# Designing a minibinder against an HK97 gp10 family phage protein

The target is an HK97 gp10 family phage protein from Chromatiaceae.

Target sequence: MSDTNVPAAMRAAGQGDESGTATESGLAGAGALIDRLVEESLGALAQDAHAAIERFQARLTDVGRDHPKSEWGKLGVRVRAQHSPQSTPGAFAVEWVSFTFAHGRAGRRCHTTYIPRGTGDRYQRAAFRAQARPWQIDLIMEAEETLGRIRAAARQLSQARVQLRSAARAVQAARACPAG

Starting binder sequence: MEEMFEKIKEILKEFGMIENESEDGYIVFSGPPKDGNRKYIYLKLDKDSKTIDLIYVDEKDGDADSIYAFFLEINKDKTIEEVKELIKNILSL

Predicted starting complex, target first:
Amino acid sequence: MSDTNVPAAMRAAGQGDESGTATESGLAGAGALIDRLVEESLGALAQDAHAAIERFQARLTDVGRDHPKSEWGKLGVRVRAQHSPQSTPGAFAVEWVSFTFAHGRAGRRCHTTYIPRGTGDRYQRAAFRAQARPWQIDLIMEAEETLGRIRAAARQLSQARVQLRSAARAVQAARACPAG
Amino acid sequence: MEEMFEKIKEILKEFGMIENESEDGYIVFSGPPKDGNRKYIYLKLDKDSKTIDLIYVDEKDGDADSIYAFFLEINKDKTIEEVKELIKNILSL
Repeated sequence: MSDTNVPAAMRAAGQGDESGTATESGLAGAGALIDRLVEESLGALAQDAHAAIERFQARLTDVGRDHPKSEWGKLGVRVRAQHSPQSTPGAFAVEWVSFTFAHGRAGRRCHTTYIPRGTGDRYQRAAFRAQARPWQIDLIMEAEETLGRIRAAARQLSQARVQLRSAARAVQAARACPAG
Repeated sequence: MEEMFEKIKEILKEFGMIENESEDGYIVFSGPPKDGNRKYIYLKLDKDSKTIDLIYVDEKDGDADSIYAFFLEINKDKTIEEVKELIKNILSL
């Protein structure tokens, strides 16, 4: 005997509840609110990253006055918005870059190369060994105390958003199945 | 940020820098040579991040390589007066 699911076609007719989406409340509405709060929090973290970078630059110029200019490495740090379709709205990266300079055919060139972070939310001292002098690395690691925490918080926010979206779908599916 | 970008170019000219061509999406400003060194400011508007990238370079005269450089991002939270003071300070290095 084959239980060829003719009743399944009748159950399938009740599954796609697109007509009920505009009237749903609860977690679906909370999902939109949570997305907005995550985006706002990521924006605040990006602002905190900019502030930490400003403190680093101020420290670099102050401490750097005590070092011959020939002892300065060629690097910087930036906050970059993430715009891929897979990115959480408001997502950003904080990346250290190194510079190289040359004369090109039409003038001077500047080429930037990201410095790999490796694993974890914080750069390690070794990542800068080829790019910066020890006095600069000390300042970089000072900034990375804050920047590492910012990256960790941003990662946790993105993870929480994924989990809440998944929960919202599960709640919606459970509520759309009235006979159990 | 386009408006701020244009104002920064005017500030650099007020400080005596001359705009030059660049091959890589930067606009380059050069200062007069002093004691074998020359200062450059590389500017780029990053519309996606709503920031202005400023790279300060102090280059030894006659060398192909820069003596040193560092990077500064200018975001929307800065006023033009704060930016002008910042540029004045970095050009005094």

All structures and effects on binding described here are computed predictions, not measurements.

## Step 1: Asp24 and Ile55

Asparagine in place of the binder's Asp24, with lysine in place of Ile55, scores far below the starting design, which remains the parent (the best design so far). Loop residue Asp24 only grazes the target, whereas Ile55, on strand 3, rests against target Phe99 and Phe101. The mutant has no reliable pose. A charge forced against those rings is a plausible cause, though neither mutation is tested alone.

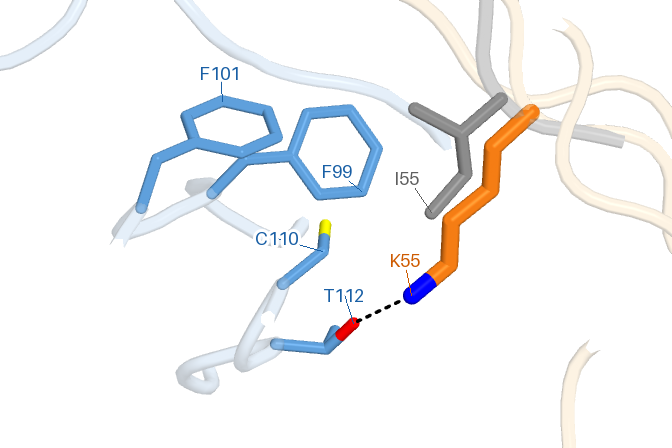
Lysine in place of Ile55 near target Phe99 and Phe101, with the old side chain gray, the new one orange and target residues blue. Dashes in these pictures mark polar contacts in a single prediction; the text counts only contacts that most of the models share.

## Step 2: Ala69 and Asn75

With phenylalanine in place of Ala69 and arginine in place of Asn75, predicted affinity rises, and both are kept. On strand 4, alanine touches target Lys74 and Phe101; the ring also reaches Leu75 and Phe99, probably burying more nonpolar surface. The loop arginine still meets target His50 and adds a hydrogen bond to Gln47. Either could contribute.

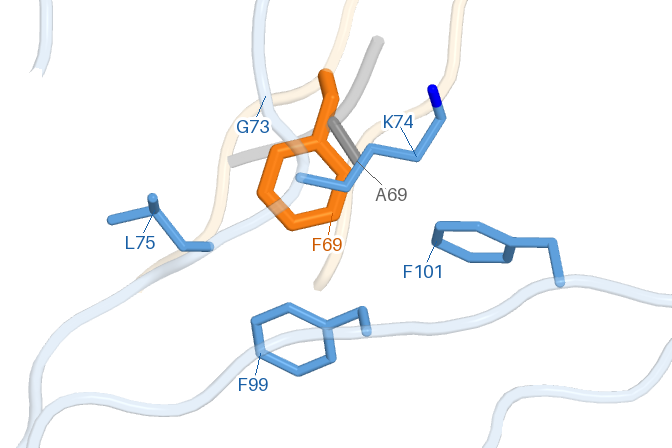
Phenylalanine in place of Ala69, with target Lys74, Leu75, Phe99 and Phe101.

## Step 3: Ala64

Isoleucine in place of Ala64 scores level with the parent and is not kept. Alanine, on strand 4, has no lasting contact, while isoleucine reaches target Phe101. Elsewhere, bonds form and break, with the binder's Tyr42 losing its hydrogen bond to target Arg108. The added packing brings no net benefit.

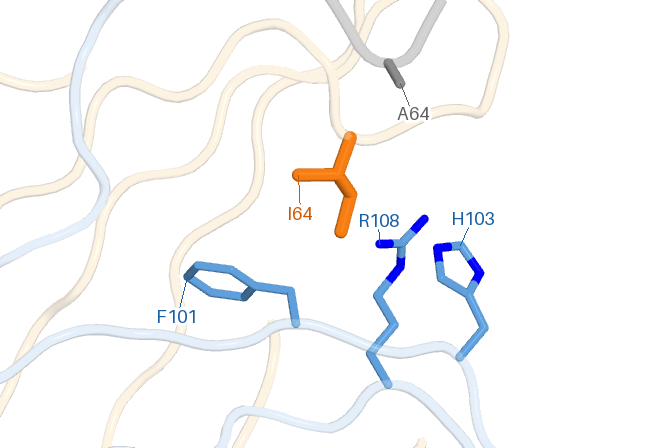
Isoleucine in place of Ala64 near target Phe101, with the old binder laid onto the new pose.

## Step 4: Glu59

Arginine in place of Glu59 is computed to be unfavorable, so the parent stands. The strand 3 glutamate forms a salt bridge with target Arg108, and the mutation turns that attraction into a meeting of positive charges. The binder's Ile55 and Phe69 also lose contact with target Phe101. This single mutation suggests that Arg108 needs an acidic partner here.

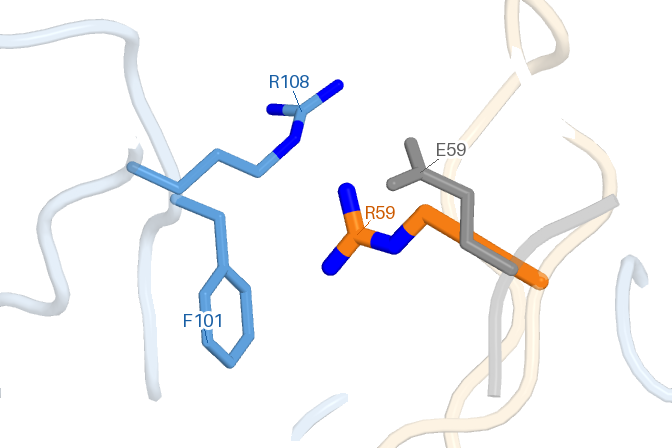
Arginine in place of Glu59, with target Arg108 and Phe101.

## Step 5: Asp48 and Lys76

Glutamate in place of Asp48, together with serine in place of Lys76, outperforms the parent in silico and is carried forward. Both lie in loops. Residue 48 trades a backbone hydrogen bond to target His83 for packing against it, while residue 76 stays out of steady contact. Binder Glu23 and Leu93 gain backbone hydrogen bonds to target Arg108 and Lys69, respectively, so the benefit may be indirect.

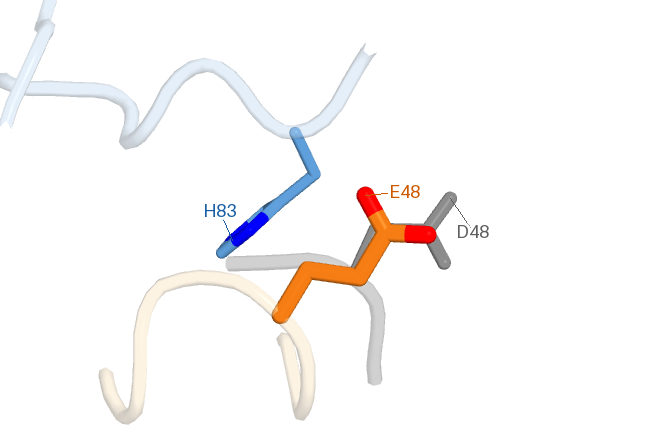
Glutamate in place of Asp48, beside target His83.

## Step 6: Ser66 and Tyr68

Leucine in place of Ser66 and alanine in place of Tyr68 make the design more likely to bind, by the model, and it becomes the parent. On strand 4, serine has no steady partner, but leucine lies against target Lys74 and Phe101, a reasonable setting for a nonpolar group. Residue 68 keeps target Lys69 but releases Trp72, which the binder's Phe70 now touches. The two effects cannot be separated.

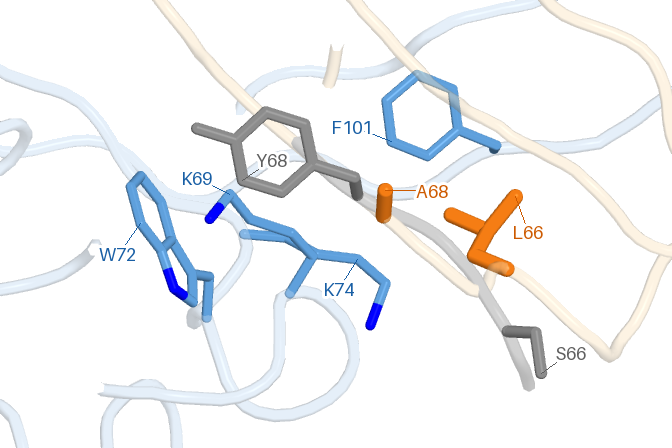
Leucine in place of Ser66 and alanine in place of Tyr68, with target Lys69, Trp72, Lys74 and Phe101.

## Step 7: Asp46 and Phe69

Predicted affinity falls with arginine in place of Asp46 and methionine in place of Phe69, and both are dropped. Strand 2 loses the aspartate's salt bridge to target Arg80 and gains a positive charge near Arg78. Methionine retains most of the ring's contacts but misses target Leu75. Repulsion and looser packing are both possible explanations.

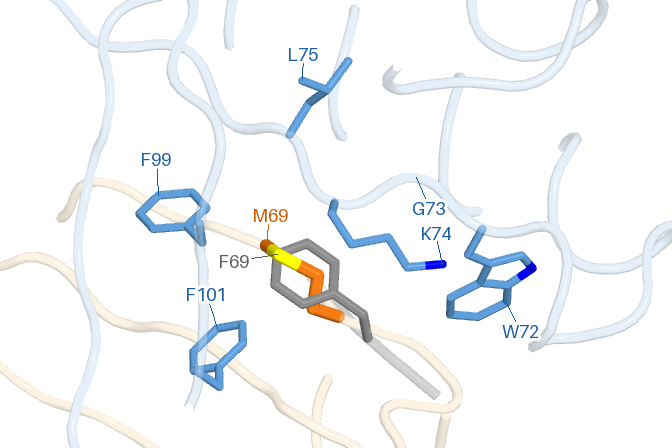
Methionine in place of Phe69, with target Lys74, Leu75, Phe99 and Phe101.

## Step 8: Glu21 and Glu23

Glutamine in place of Glu21, with tryptophan in place of Glu23, underperforms in silico, leaving the parent unchanged. Both loop glutamates make backbone hydrogen bonds with target Arg108, and Glu23 also forms a salt bridge with Arg109. All of these disappear: glutamine merely brushes target Ala106, and tryptophan leans on Arg109. Packing apparently cannot replace the polar pairing.

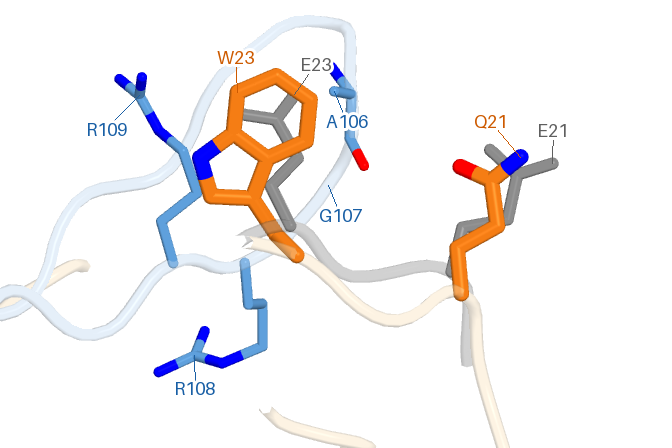
Glutamine in place of Glu21 and tryptophan in place of Glu23, with target Ala106, Arg108 and Arg109.

## Step 9: Tyr26 and Phe69

Aspartate in place of Tyr26 plus glutamate in place of Phe69 is computed to be strongly unfavorable, and the parent stays. Loop residue 26 all but loses its packing on target Cys110. The pose shifts, and residue 69 leaves target Lys74, Leu75 and Phe101, finding a salt bridge with Arg78 and hydrogen bonds to Gln57 and Val77. These new bonds seem a poor exchange for two aromatic side chains.

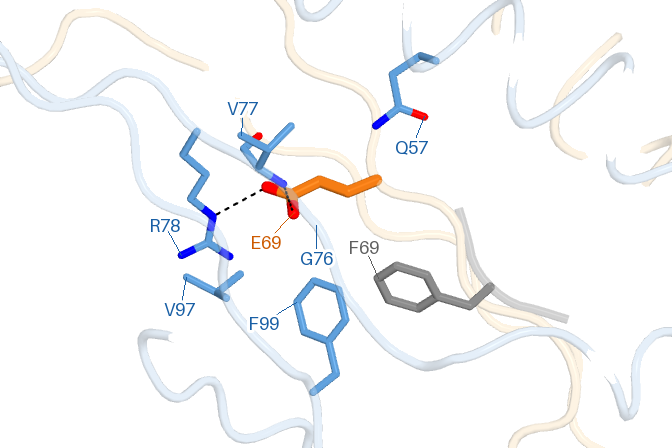
Glutamate in place of Phe69 near target Gln57, Val77, Arg78 and Phe99, with the old binder laid onto the new pose.

## Step 10: Phe71

Leucine in place of Phe71 scores above the parent and is kept. This strand 4 residue preserves its backbone hydrogen bond to target Gln57 and its packing on Gly76 and Phe99, and now touches Arg78 too. Binder Ile67 and Phe69 also pick up contacts. A smaller side chain may let the strand settle more comfortably.

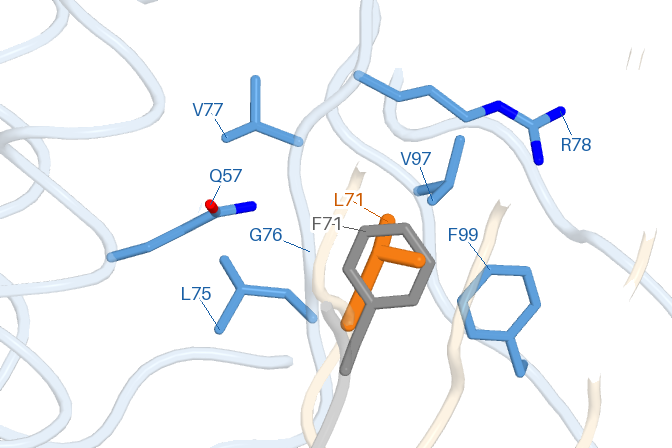
Leucine in place of Phe71, with target Gln57, Gly76, Arg78 and Phe99.

## Step 11: Tyr42 and Leu66

With phenylalanine in place of Tyr42 and lysine in place of Leu66, the design is less likely to bind, by the model, and is set aside. On strand 2, phenylalanine keeps tyrosine's packing on target Phe101, Arg108 and Cys110, but lacks the hydroxyl that bonds to Arg108. Lysine loses target Phe101 and puts a positive side chain beside Lys74. Binder Glu21 and Glu23 also lose their backbone bonds to Arg108, so several losses may add up.

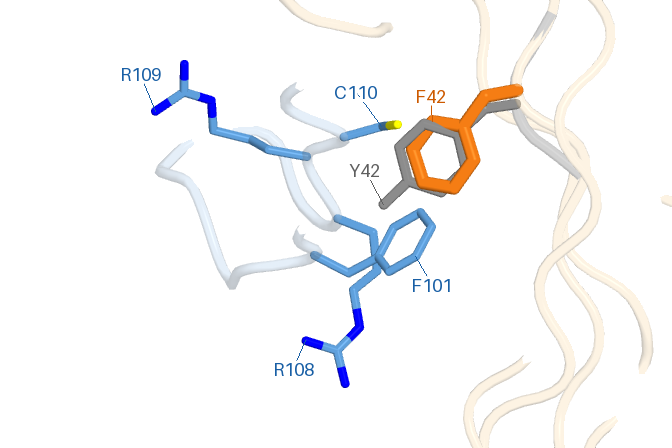
Phenylalanine in place of Tyr42, with target Phe101, Arg108, Arg109 and Cys110.

## Step 12: Tyr42 and Phe70

Methionine in place of Tyr42 and tyrosine in place of Phe70 send predicted affinity sharply down, and neither is kept. Methionine packs in the same site but cannot make tyrosine's hydrogen bond, and binder Glu21 and Glu23 again lose their backbone bonds to target Arg108. On strand 4, residue 70 exchanges packing on target Leu60 for a hydrogen bond to Thr61. The contacts do not readily explain so large a drop.

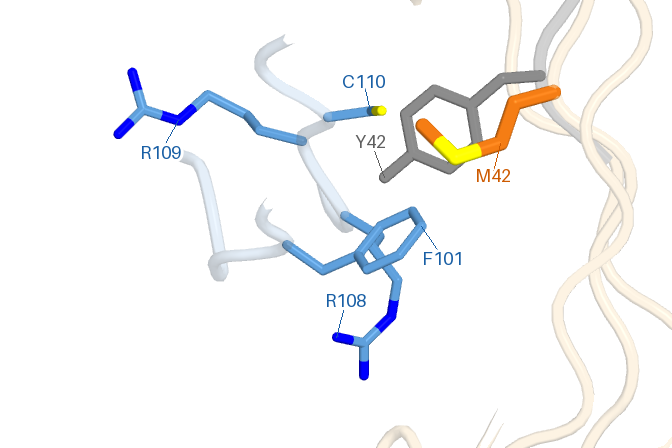
Methionine in place of Tyr42, with target Phe101, Arg108, Arg109 and Cys110.

## Step 13: Glu21 and Leu71

Proline in place of Glu21, with asparagine in place of Leu71, is computed to be favorable and gives a new parent. Proline retains the backbone bond to target Arg108 and may stiffen the loop. In a shifted pose, asparagine gives up target Gln57, Gly76 and Phe99, stays against Arg78, and bonds to the backbone of Val79. Binder Asp24 and Glu48 gain hydrogen bonds to target Cys110 and His83, respectively. Tyr42 loses its bond to Arg108, which suggests that bond is dispensable. Neither mutation can take sole credit.

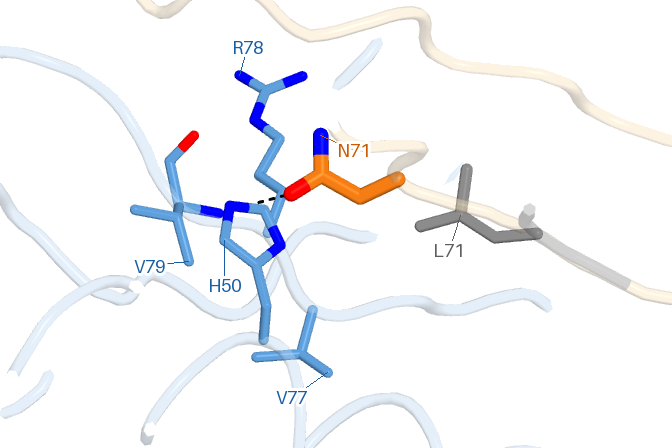
Asparagine in place of Leu71 near target Arg78 and Val79, with the old binder laid onto the new pose.

## Step 14: Ile67 and Phe70

Tyrosine in place of Ile67 and leucine in place of Phe70 score below the parent, which is retained. Along strand 4, residue 67 goes from grazing target Lys69 to packing against it, and residue 70 moves from Gln57 to Leu60. Binder Asp65 loses target Lys69 and Ser70, and Asn71 loses Arg78. Disturbing these neighbors may cost more than the new contacts return.

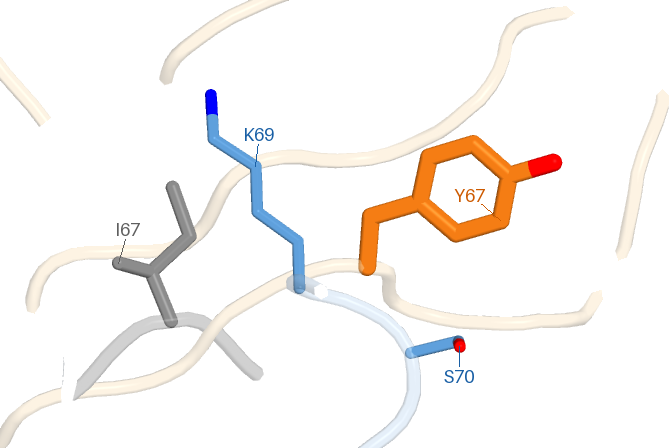
Tyrosine in place of Ile67 near target Lys69 and Ser70, with the old binder laid onto the new pose.

## Step 15: Ala64 and Asp65

Predicted affinity holds steady with isoleucine in place of Ala64 and tyrosine in place of Asp65, so the parent stays. Alanine already touches target Phe101 and makes a backbone bond to Lys74; isoleucine adds only packing on Lys74. Tyrosine meets target Lys69 and Ser70 just as aspartate does. This part of strand 4 appears tolerant of size.

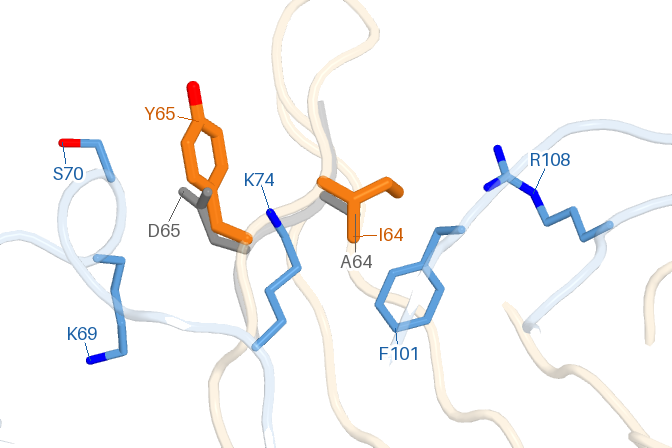
Isoleucine in place of Ala64 and tyrosine in place of Asp65, with target Lys69, Ser70, Lys74 and Phe101.

## Step 16: Ser22 and Ala64

Alanine in place of Ser22, paired with isoleucine in place of Ala64, is computed to be neutral and is not adopted. Loop residue 22 only skims target Ala106, Gly107 and Arg108 in either form. Residue 64 keeps the same contacts with target Lys74 and Phe101, again gaining nothing evident from extra bulk.

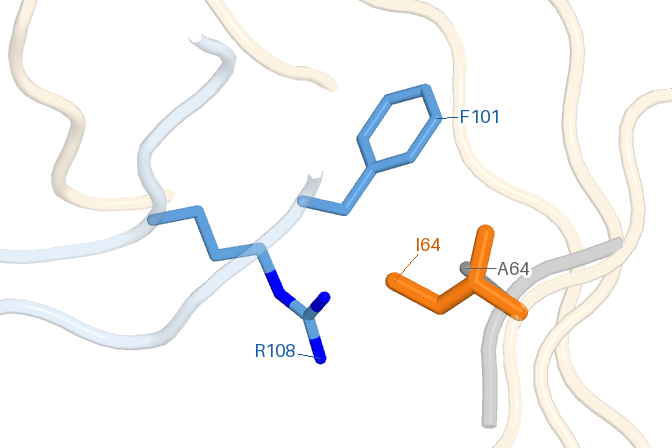
Isoleucine in place of Ala64, with target Phe101 and Arg108.

## Step 17: Ser22 and Thr51

Alanine in place of Ser22, with serine in place of Thr51, matches the parent in silico and is not kept. Residue 22 remains peripheral. On strand 3, residue 51 swaps faint contact with target His50 and Val79 for equally faint contact with Arg80. Gains and losses elsewhere seem to balance.

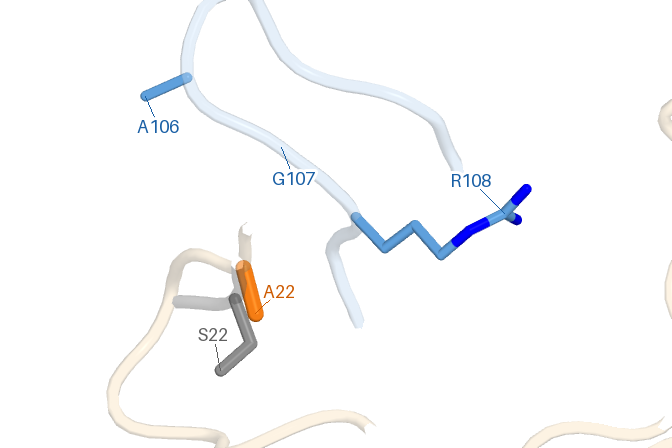
Alanine in place of Ser22, with target Ala106, Gly107 and Arg108.

## The resulting design

The best design comes from step 13. It scores far above the start, and its interface is predicted with confidence. Its new residues are Pro21, Glu48, Leu66, Ala68, Phe69, Asn71, Arg75 and Ser76.

Final sequence: MEEMFEKIKEILKEFGMIENPSEDGYIVFSGPPKDGNRKYIYLKLDKESKTIDLIYVDEKDGDADLIAFFNLEIRSDKTIEEVKELIKNILSL

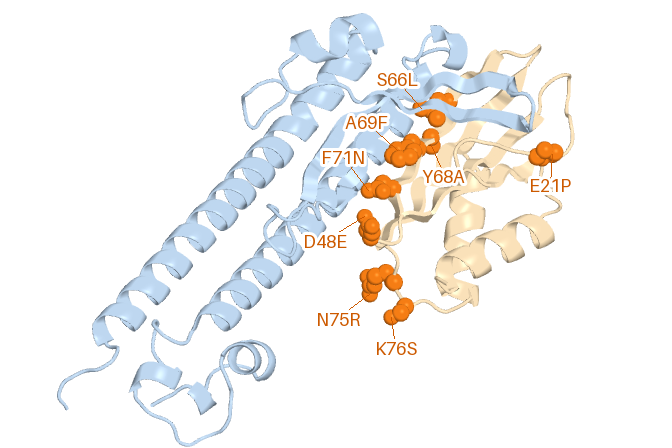
The final complex, with the target pale blue, the binder pale orange and side chains that differ from the start as orange spheres.

## What this target wants from a binder

The predictions favor nonpolar cover for target Phe99 and Phe101, supplied by the binder's Tyr42, Ile55, Val57, Leu66 and Phe69, with Tyr26 on target Cys110. Designs that put charges at binder positions 26, 55, 66 or 69, or replace Tyr42 or Phe70, all score lower, although each carries a second mutation.

Around this core, the predictions favor acids facing the target's arginines: binder Glu59 with Arg108, Glu23 and Asp24 with Arg109, Asp46 with Arg80, and Asp53 with Arg78. Arginine at binder position 59 is the clearest thing to avoid, and it is also suspect at 46. The backbone bonds from binder residues 21 and 23 to target Arg108 look worth preserving.

At binder position 71, the model prefers a side chain smaller than phenylalanine: leucine helps alone, and asparagine does better still when accompanied by Pro21. The mutations tried at binder positions 22, 51, 64 and 65 offer no predicted gain.